The nanobody covered a largely helical surface of a four-helix bundle copper-binding protein from Chlamydiia, reaching onto its C-terminal tail. All structures and effects reported here came from a structure prediction model, and real binding may differ.

Target sequence: MHQMMECMSICAACAKKCMDEGQKKTAALCAECADVCALAIKSASCQSEFQHQIMDLCAQVCQRCADECSKMQADHCKECAEACRRCAESCSTTHSMS

Starting nanobody sequence: EVQLLESGGGLVQAGDSLRLSCAASGRTDSILAIGWFRQAPGKEREFVAAITWYLGNTYYADSVKGRFTISRDNAKNTVYLQMNSLKPEDTAIYYCAAVTLARRRKIPEPDNYDYWGQGTQVTVSS

Computed backbone of the complex, before any changes:
């Protein structure tokens, strides 16, 4: 939960900064990642019957966003990549052994 | 795209300690978790321990809880398995493995691991 909230906020800010800089493809991906993180937060909180599928999508979008942001030199892209890595891990490894 | 290299195996006596290392290279930013598995002759591969790559959450099989500790050195992209109070039944080939595909996974399930090391032999004599 905390990782998705942090990722949502950082990706939204990164999307705006990328758009202001003319990096339209990166901005669109960061905005989509923020939206999917928001949906994952809501789905987990209300125990949606679709929450596991939404968590899988969230992990995949975050991993892709992190991959693309890692290619950029700007500090906000590096911060976004790191937040997306933590979020993708959180969405991918949150199940009990029992 | 990820390569894993185990080291630190060997022959020891019951009660001794060993530290295994799993060095990762390649696209290490894609790693989500590192797990250790072991396989004794005539037995199926079994889960030992795992650590998540970025958040550092740890998981242990019941048979090793309290004796084994998994840790990660962020600067070296290396995961360690400290094995204390070793028993003859710990004798096995130990493999490290990586989860890289982003989806919900059962950490102890070997089928969820995409890349595997070659293994290192640990032999514990009585």
């Amino acid at each position: 939960m905390h990782q998705m909230m942090e990722c949502m906020s950082i990706c939204a800010a990164c999307a705006k900064k990328c758009m202001d800089e003319g990096q339209k493809k990166t901005a669109a991906l960061c905005a989509e990642c923020a939206d999917v993180c928001a949906l994952a937060i809501k789905s987990a909180s209300c125990q949606s019957e679709f929450q596991h599928q939404i968590m899988d999508l969230c992990a995949q979008v975050c991993q892709r966003c992190a991959d693309e942001c890692s290619k950029m030199q700007a500090d906000h892209c590096k911060e976004c990549a790191e937040a997306c890595r933590r979020c993708a891990e959180s969405c991918s490894t949150t199940h009990s052994m029992s | 795209e990820v390569q894993l290299l185990e080291s630190g195996g060997g022959l020891v006596q019951a009660g001794d300690s060993l530290r295994l290392s799993c060095a990762a290279s390649g696209r290490t930013d894609s790693i989500l978790a590192i797990g250790w598995f072991r396989q004794a002759p005539g037995k199926e591969r079994e889960f030992v321990a795992a650590i998540t790559w970025y958040l550092g959450n740890t998981y242990y099989a019941d048979s090793v809880k309290g004796r084994f500790t998994i840790s990660r050195d962020n600067a070296k992209n290396t995961v360690y398995l400290q094995m204390n109070s070793l028993k003859p039944e710990d004798t096995a080939i130990y493999y490290c493995a990586a989860v890289t595909l982003a989806r919900r996974r059962k950490i102890p399930e070997p089928d969820n691991y995409d890349y595997w090391g070659q293994g290192t032999q640990v032999t514990v004599s009585s």

Numbering ran sequentially along each chain, without an antibody scheme. Each step mutated the incumbent, the best design so far, and was compared with it.

Step 1 introduced Y54N/A102G, and of the two designs the incumbent was by far the better predicted binder. In CDR2, Asn54 retained the tyrosine's contacts with target Arg85, Arg86 and Glu89 and added a hydrogen bond to Glu89. In CDR3, Ala102 had packed against target Ala59, Gln60 and Gln63, which glycine at most grazed. Losing the methyl group or the aromatic ring may have outweighed the added bond.

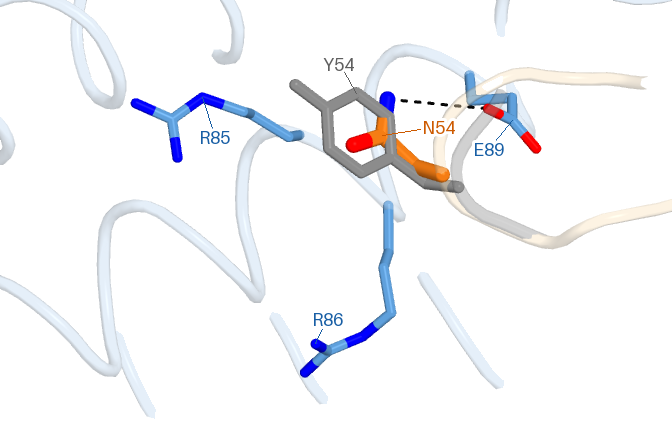
Y54N beside target Arg85, Arg86 and Glu89, with the old side chain gray, the new one orange and target residues blue. These views use one predicted model apiece and draw its polar contacts as dashes; the text counts only contacts that most of the models share.

In step 2, the predicted affinity of A33V came out ahead, making it the incumbent. This CDR1 position went from no stable contact to brushing target Thr93. Elsewhere, binder Ala102 exchanged packing on target Gln60 for a backbone hydrogen bond to Gln63, while binder Lys106 and Ile107 gained contacts with the tail. The larger valine may have acted indirectly, by settling the loops.

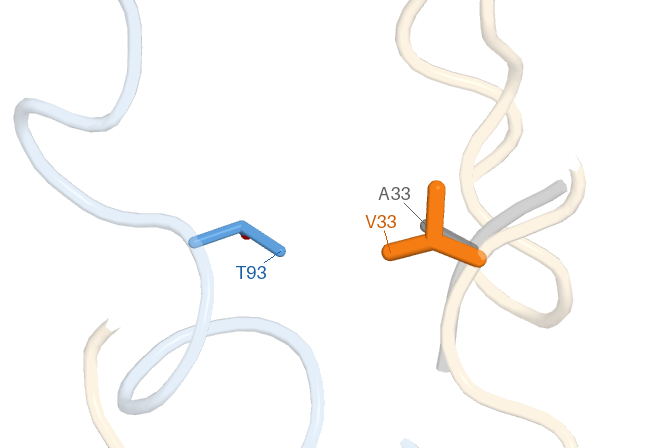
A33V beside target Thr93.

With A102K/R104L in step 3, the complex was expected to form much less readily. Binder Ala102 had lain against target Ala59 and Gln63, and CDR3 Arg104 had contacted target His52, Met55, Asp56 and Thr94. The variant could not be placed reliably, so crowding by lysine and loss of arginine's polar group remained only possible explanations.

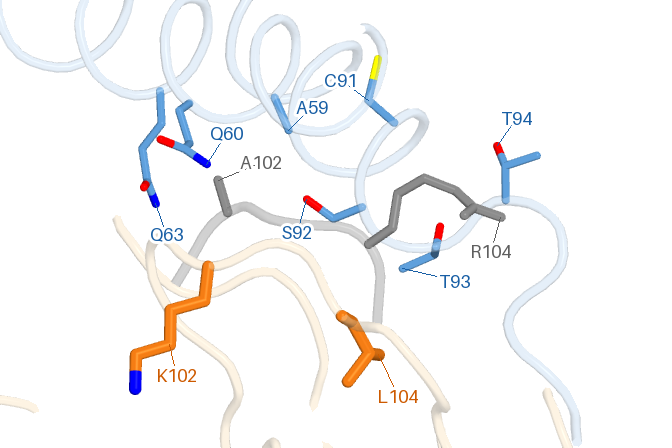
A102K/R104L laid onto the earlier design's pose, near target Ala59, Gln63 and Thr94.

After Y59Q/A102L in step 4, predicted affinity was far lower. CDR2 Tyr59 had rested on target Met97, but the variant's binding position was uncertain. Leucine, like lysine, may have been too bulky for the space that binder Ala102 occupied against the helix, although the glutamine could also have contributed.

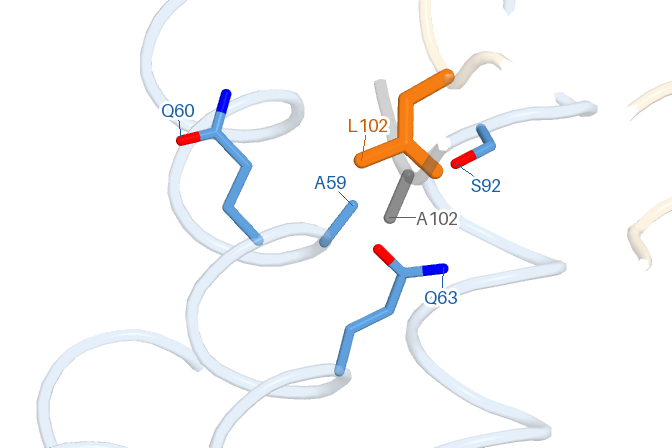
A102L near target Ala59, Gln60, Gln63 and Ser92.

In step 5, the model suggested that T100R/R103T left affinity much lower than before. Within CDR3, Arg100 preserved the backbone hydrogen bond to target Gln63, whereas Thr103 packed on target Gln60 in place of arginine's backbone bond to Ser92. CDR1 also lost the salt bridge from Arg27 to target Asp67 and the packing of Asp29 on target Arg85, suggesting a disturbance beyond the mutated loop.

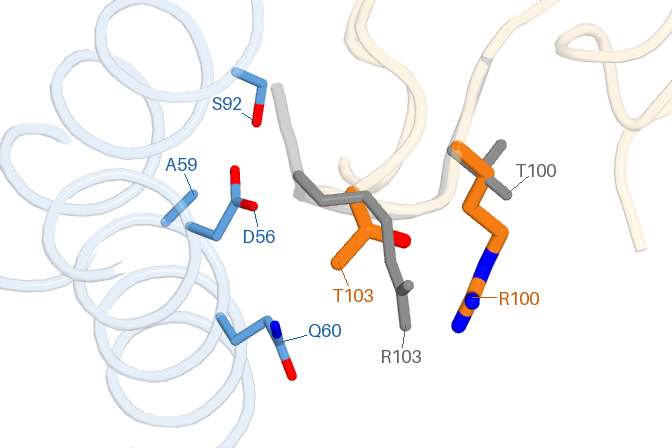
T100R/R103T near target Asp56, Ala59, Gln60 and Ser92.

Step 6 tested Y59F/R104F, and the predicted verdict was detrimental. Binder Phe59 still packed on target Met97. Binder Phe104 lay against target His52, Met55 and His95 and kept the backbone bond to Asp56, but lost the hydrogen bonds to His52 and Thr94. A ring without hydrogen-bond donors seemed a poor substitute for arginine here.

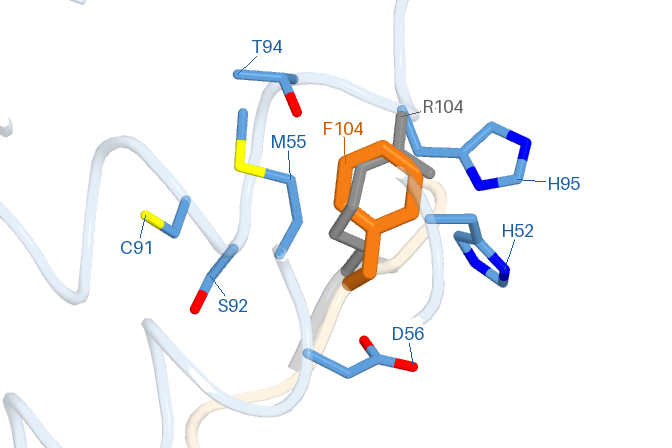
R104F among target His52, Met55, Asp56, Thr94 and His95.

Between the incumbent and the L101S/R105Y variant of step 7, the better predicted binder was the incumbent. CDR3 position 101 only skimmed target Gln63 with either residue. Binder Tyr105 packed and hydrogen-bonded with target Ser92 and Thr93 and bonded to Thr94, but the backbone-to-backbone bond with Ser92 disappeared. That loss, with some rearranged packing on Thr93 and the tail, may have offset the gains.

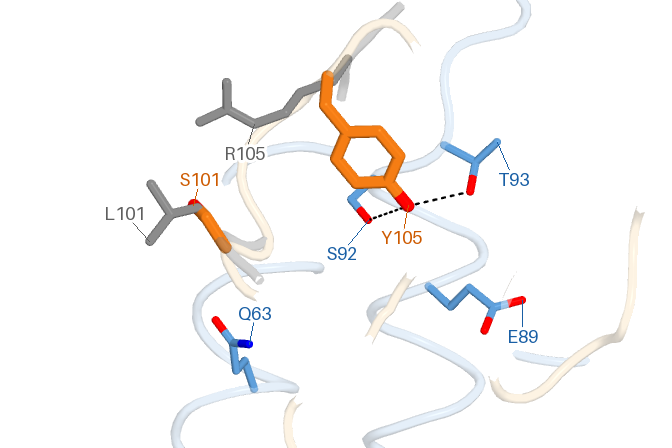
L101S/R105Y near target Gln63, Ser92 and Thr93.

In step 8, the computed affinity of L55D came out behind. CDR2 Leu55 had packed against target Gln3, Arg86, Glu89 and Ser90. Aspartate kept the backbone bond to Glu89 and hydrogen-bonded to Gln3, but gave up that packing and brought a negative charge close to Glu89. Both lost nonpolar contact and repulsion probably contributed.

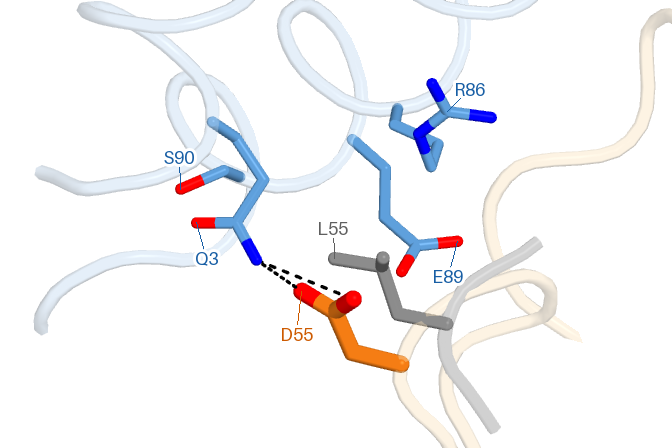
L55D among target Gln3, Arg86, Glu89 and Ser90.

Given R104S/I107Q in step 9, the complex was predicted to form far less readily. Binder Arg104 had engaged the patch around target His52 and Asp56, while CDR3 Ile107 had packed on target Thr93 and Ser96. No dependable binding arrangement emerged, so it was unclear whether shortening the first side chain or making the second polar mattered more.

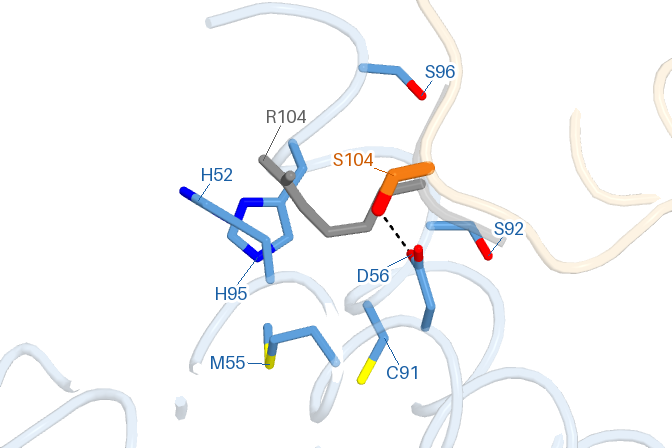
R104S near target His52, Met55 and Asp56.

After D29E in step 10, predicted affinity was about the same, and the incumbent stayed. The longer CDR1 side chain still packed on target Arg85 but no longer formed the salt bridge, suggesting that this ion pair contributed little.

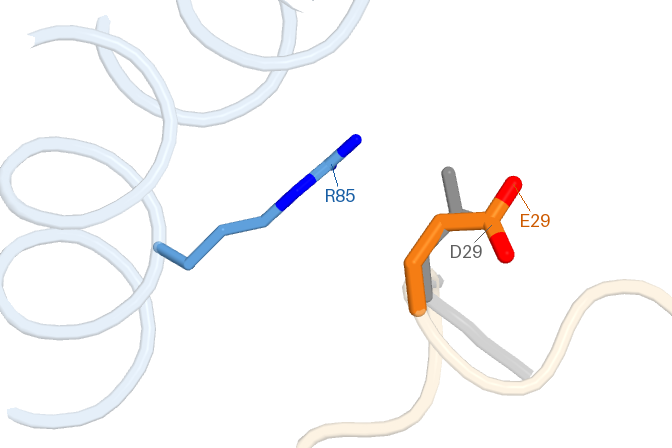
D29E beside target Arg85.

For step 11, the model put affinity with I107L/N112H higher than before, and both mutations were carried forward. Binder Leu107 retained its packing and backbone pairing with target Ser96 but left Thr93. CDR3 position 112 made no lasting target contact before or after. New packing of framework Phe47 on target Met97 and binder Arg103 on target Asp56 may have helped, though binder Leu55 lost target Ser90. Neither mutation could be credited separately.

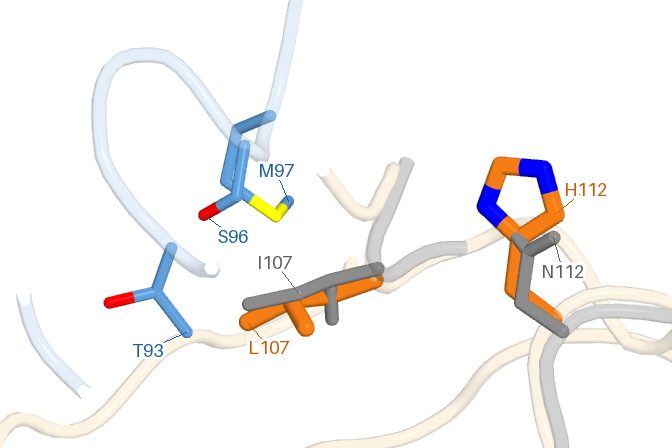
I107L/N112H, shown with target Thr93, Ser96 and Met97.

Step 12 tested R27K/Y54F, which was judged inconsequential for predicted affinity and was not kept. CDR1 Lys27 lost both arginine's salt bridge to target Asp67 and its unfavorable proximity to target Arg85, effects that may have canceled. Binder Phe54 preserved the tyrosine's contacts and added packing on target Glu89, so the hydroxyl appeared dispensable.

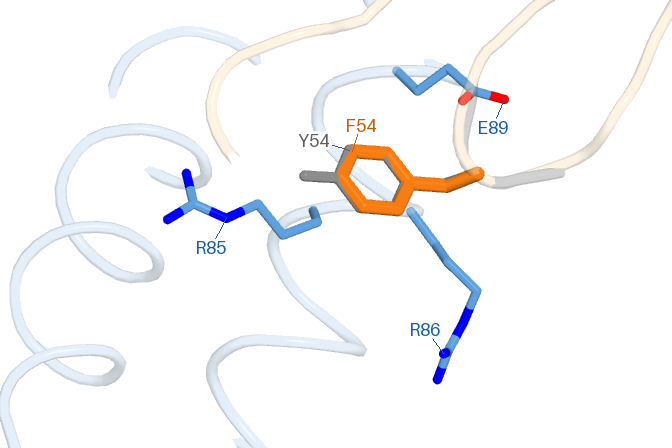
Y54F beside target Arg85, Arg86 and Glu89.

Of the incumbent and the Y59L variant in step 13, neither was clearly the better predicted binder, so the incumbent remained. Tyrosine had packed on target Met97, whereas leucine only brushed it and Ser96. Binder Asn57 gained contact with target Met97 as binder Phe47 lost it, one of several shifts suggesting that the tail could settle in more than one way.

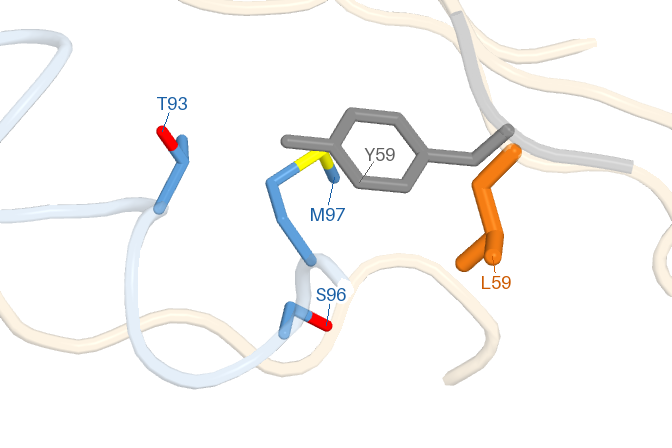
Y59L near target Thr93, Ser96 and Met97.

In step 14, the modelled affinity of R105K fell behind that of the incumbent. Lysine preserved both the positive charge and the backbone pairing with target Ser92, so the contacts did not explain the decline.

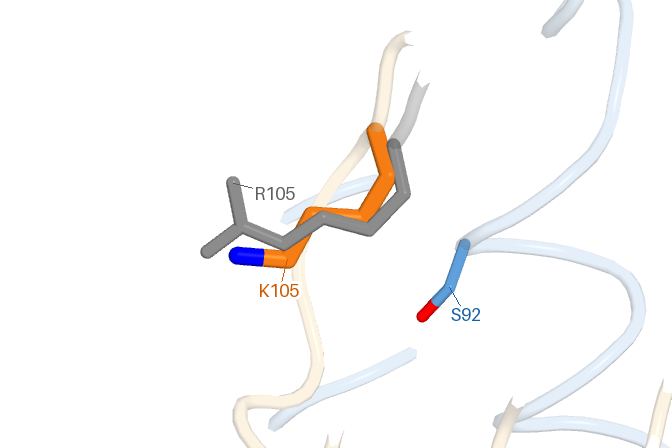
R105K beside target Ser92.

With D29Q/L32S in step 15, complex formation was expected to be much less favorable. In CDR1, Asp29 had formed a salt bridge with target Arg85, and Leu32 had packed on target Ala88 and Glu89. The model could not position the variant with confidence. Because D29E had tolerated losing the bridge, removal of leucine's nonpolar bulk was the likelier cause, although the charge change was not tested alone.

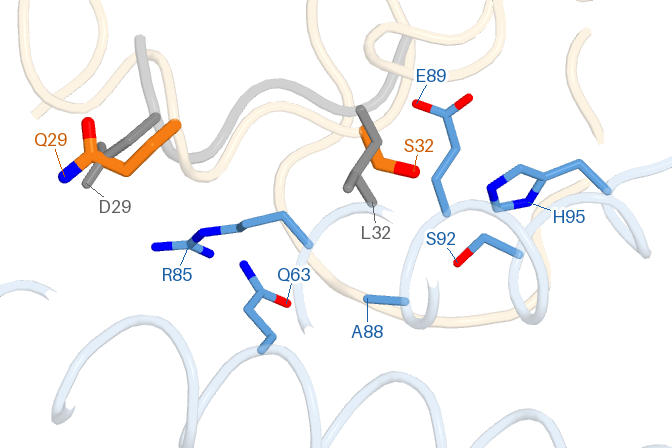
D29Q/L32S near target Arg85, Ala88 and Glu89.

After V33T/R104H in step 16, predicted affinity was lower. Binder Thr33 grazed target Thr93 as valine had. Binder His104 hydrogen-bonded to target His52 and kept the backbone bond to Asp56, but lacked the salt bridge that Arg104 made with Asp56 in this incumbent. Binder Thr52 and Arg103 also lost packing. Histidine, shorter and mostly uncharged, probably suited this acidic site less well.

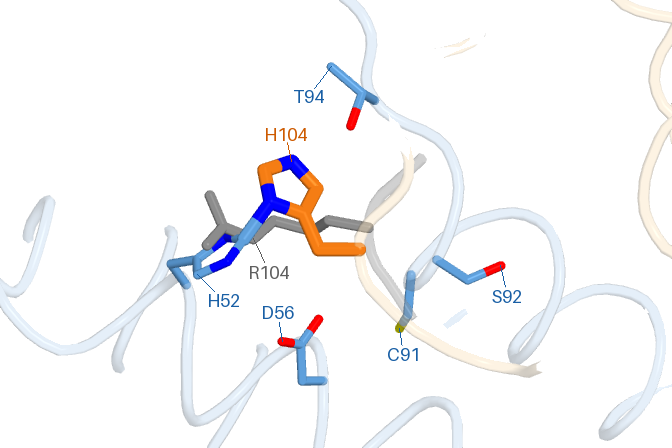
V33T/R104H was examined at position 104, shown with target His52, Asp56 and Thr94.

In step 17, the model indicated that L101R/R105L raised affinity, and the variant became the incumbent. Binder position 101 remained peripheral, skimming target Gln63 instead of Ser92. Binder Leu105 kept the backbone pairing with target Ser92 and added packing against it, a plausible but unisolated source of the gain. Binder Leu55 regained target Ser90, while binder Asp29 and Arg103 lost some packing.

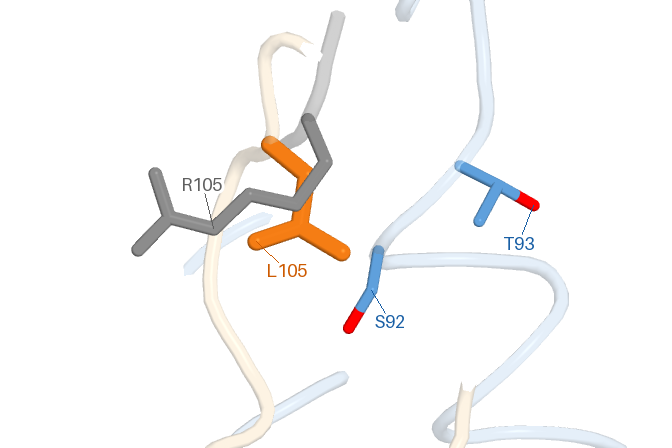
R105L beside target Ser92 and Thr93.

Step 18 tested L105R/L107V, with a detrimental predicted verdict. Binder Arg105 paired with the backbone of target Ser92 and Thr94 but lost leucine's packing. Binder Val107 moved from target Ser96 to Thr93 and Thr94, and binder Phe47 and Tyr59 both lost target Met97. Binder Arg103 traded its bond to target Ser92 for a salt bridge with Asp56, which apparently did not compensate for the altered grip on the tail.

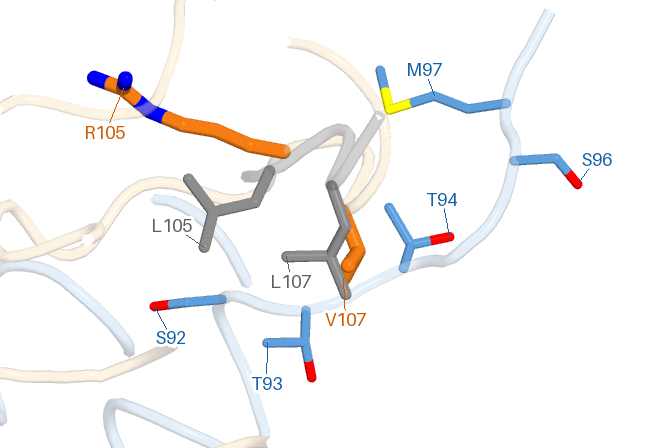
L105R/L107V near target Ser92, Thr93, Thr94, Ser96 and Met97.

The best design overall was that of step 17, carrying A33V/L101R/R105L/I107L/N112H. Its predicted binding was far better than that of the starting nanobody, and its interface was modelled with confidence.

Final nanobody sequence: EVQLLESGGGLVQAGDSLRLSCAASGRTDSILVIGWFRQAPGKEREFVAAITWYLGNTYYADSVKGRFTISRDNAKNTVYLQMNSLKPEDTAIYYCAAVTRARRLKLPEPDHYDYWGQGTQVTVSS

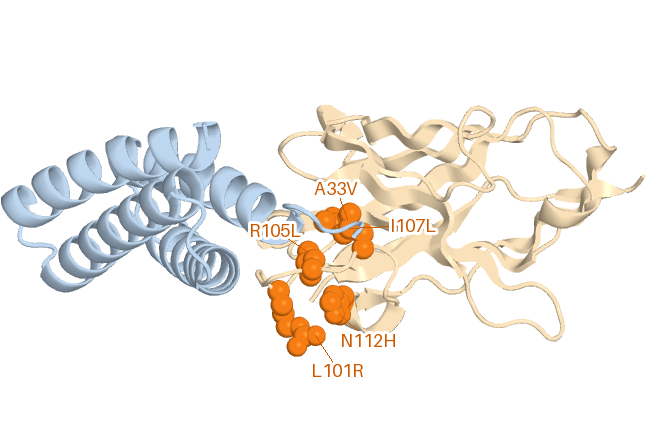
The final complex, with the target pale blue, the binder pale orange and side chains differing from the start as orange spheres.

The predictions favored a binder that surrounded target Glu89 with hydrogen bonds from CDR2 residues 52–55, backed by nonpolar packing from Leu32, an aromatic ring at 54 and Leu55. In CDR3, they favored a small alanine at 102 against target Ala59 and Gln63, and arginine at 104 against target His52 and Asp56. Leucines at binder positions 105 and 107 suited backbone pairing with target Ser92 and Ser96, while binder Phe47, Tyr59 and Pro108 covered target Met97. Valine was preferred to alanine at binder position 33, and positions 27, 29 and 59 allowed some variation.

The predictions argued against an acidic residue at binder position 55 and lysine at 105. They also disfavored resizing Ala102, replacing Arg104, changing Thr100 and Arg103 together, or making Leu32 small and polar, although that evidence came only from paired mutations. Added hydrogen bonds did not reliably make up for lost packing on this surface.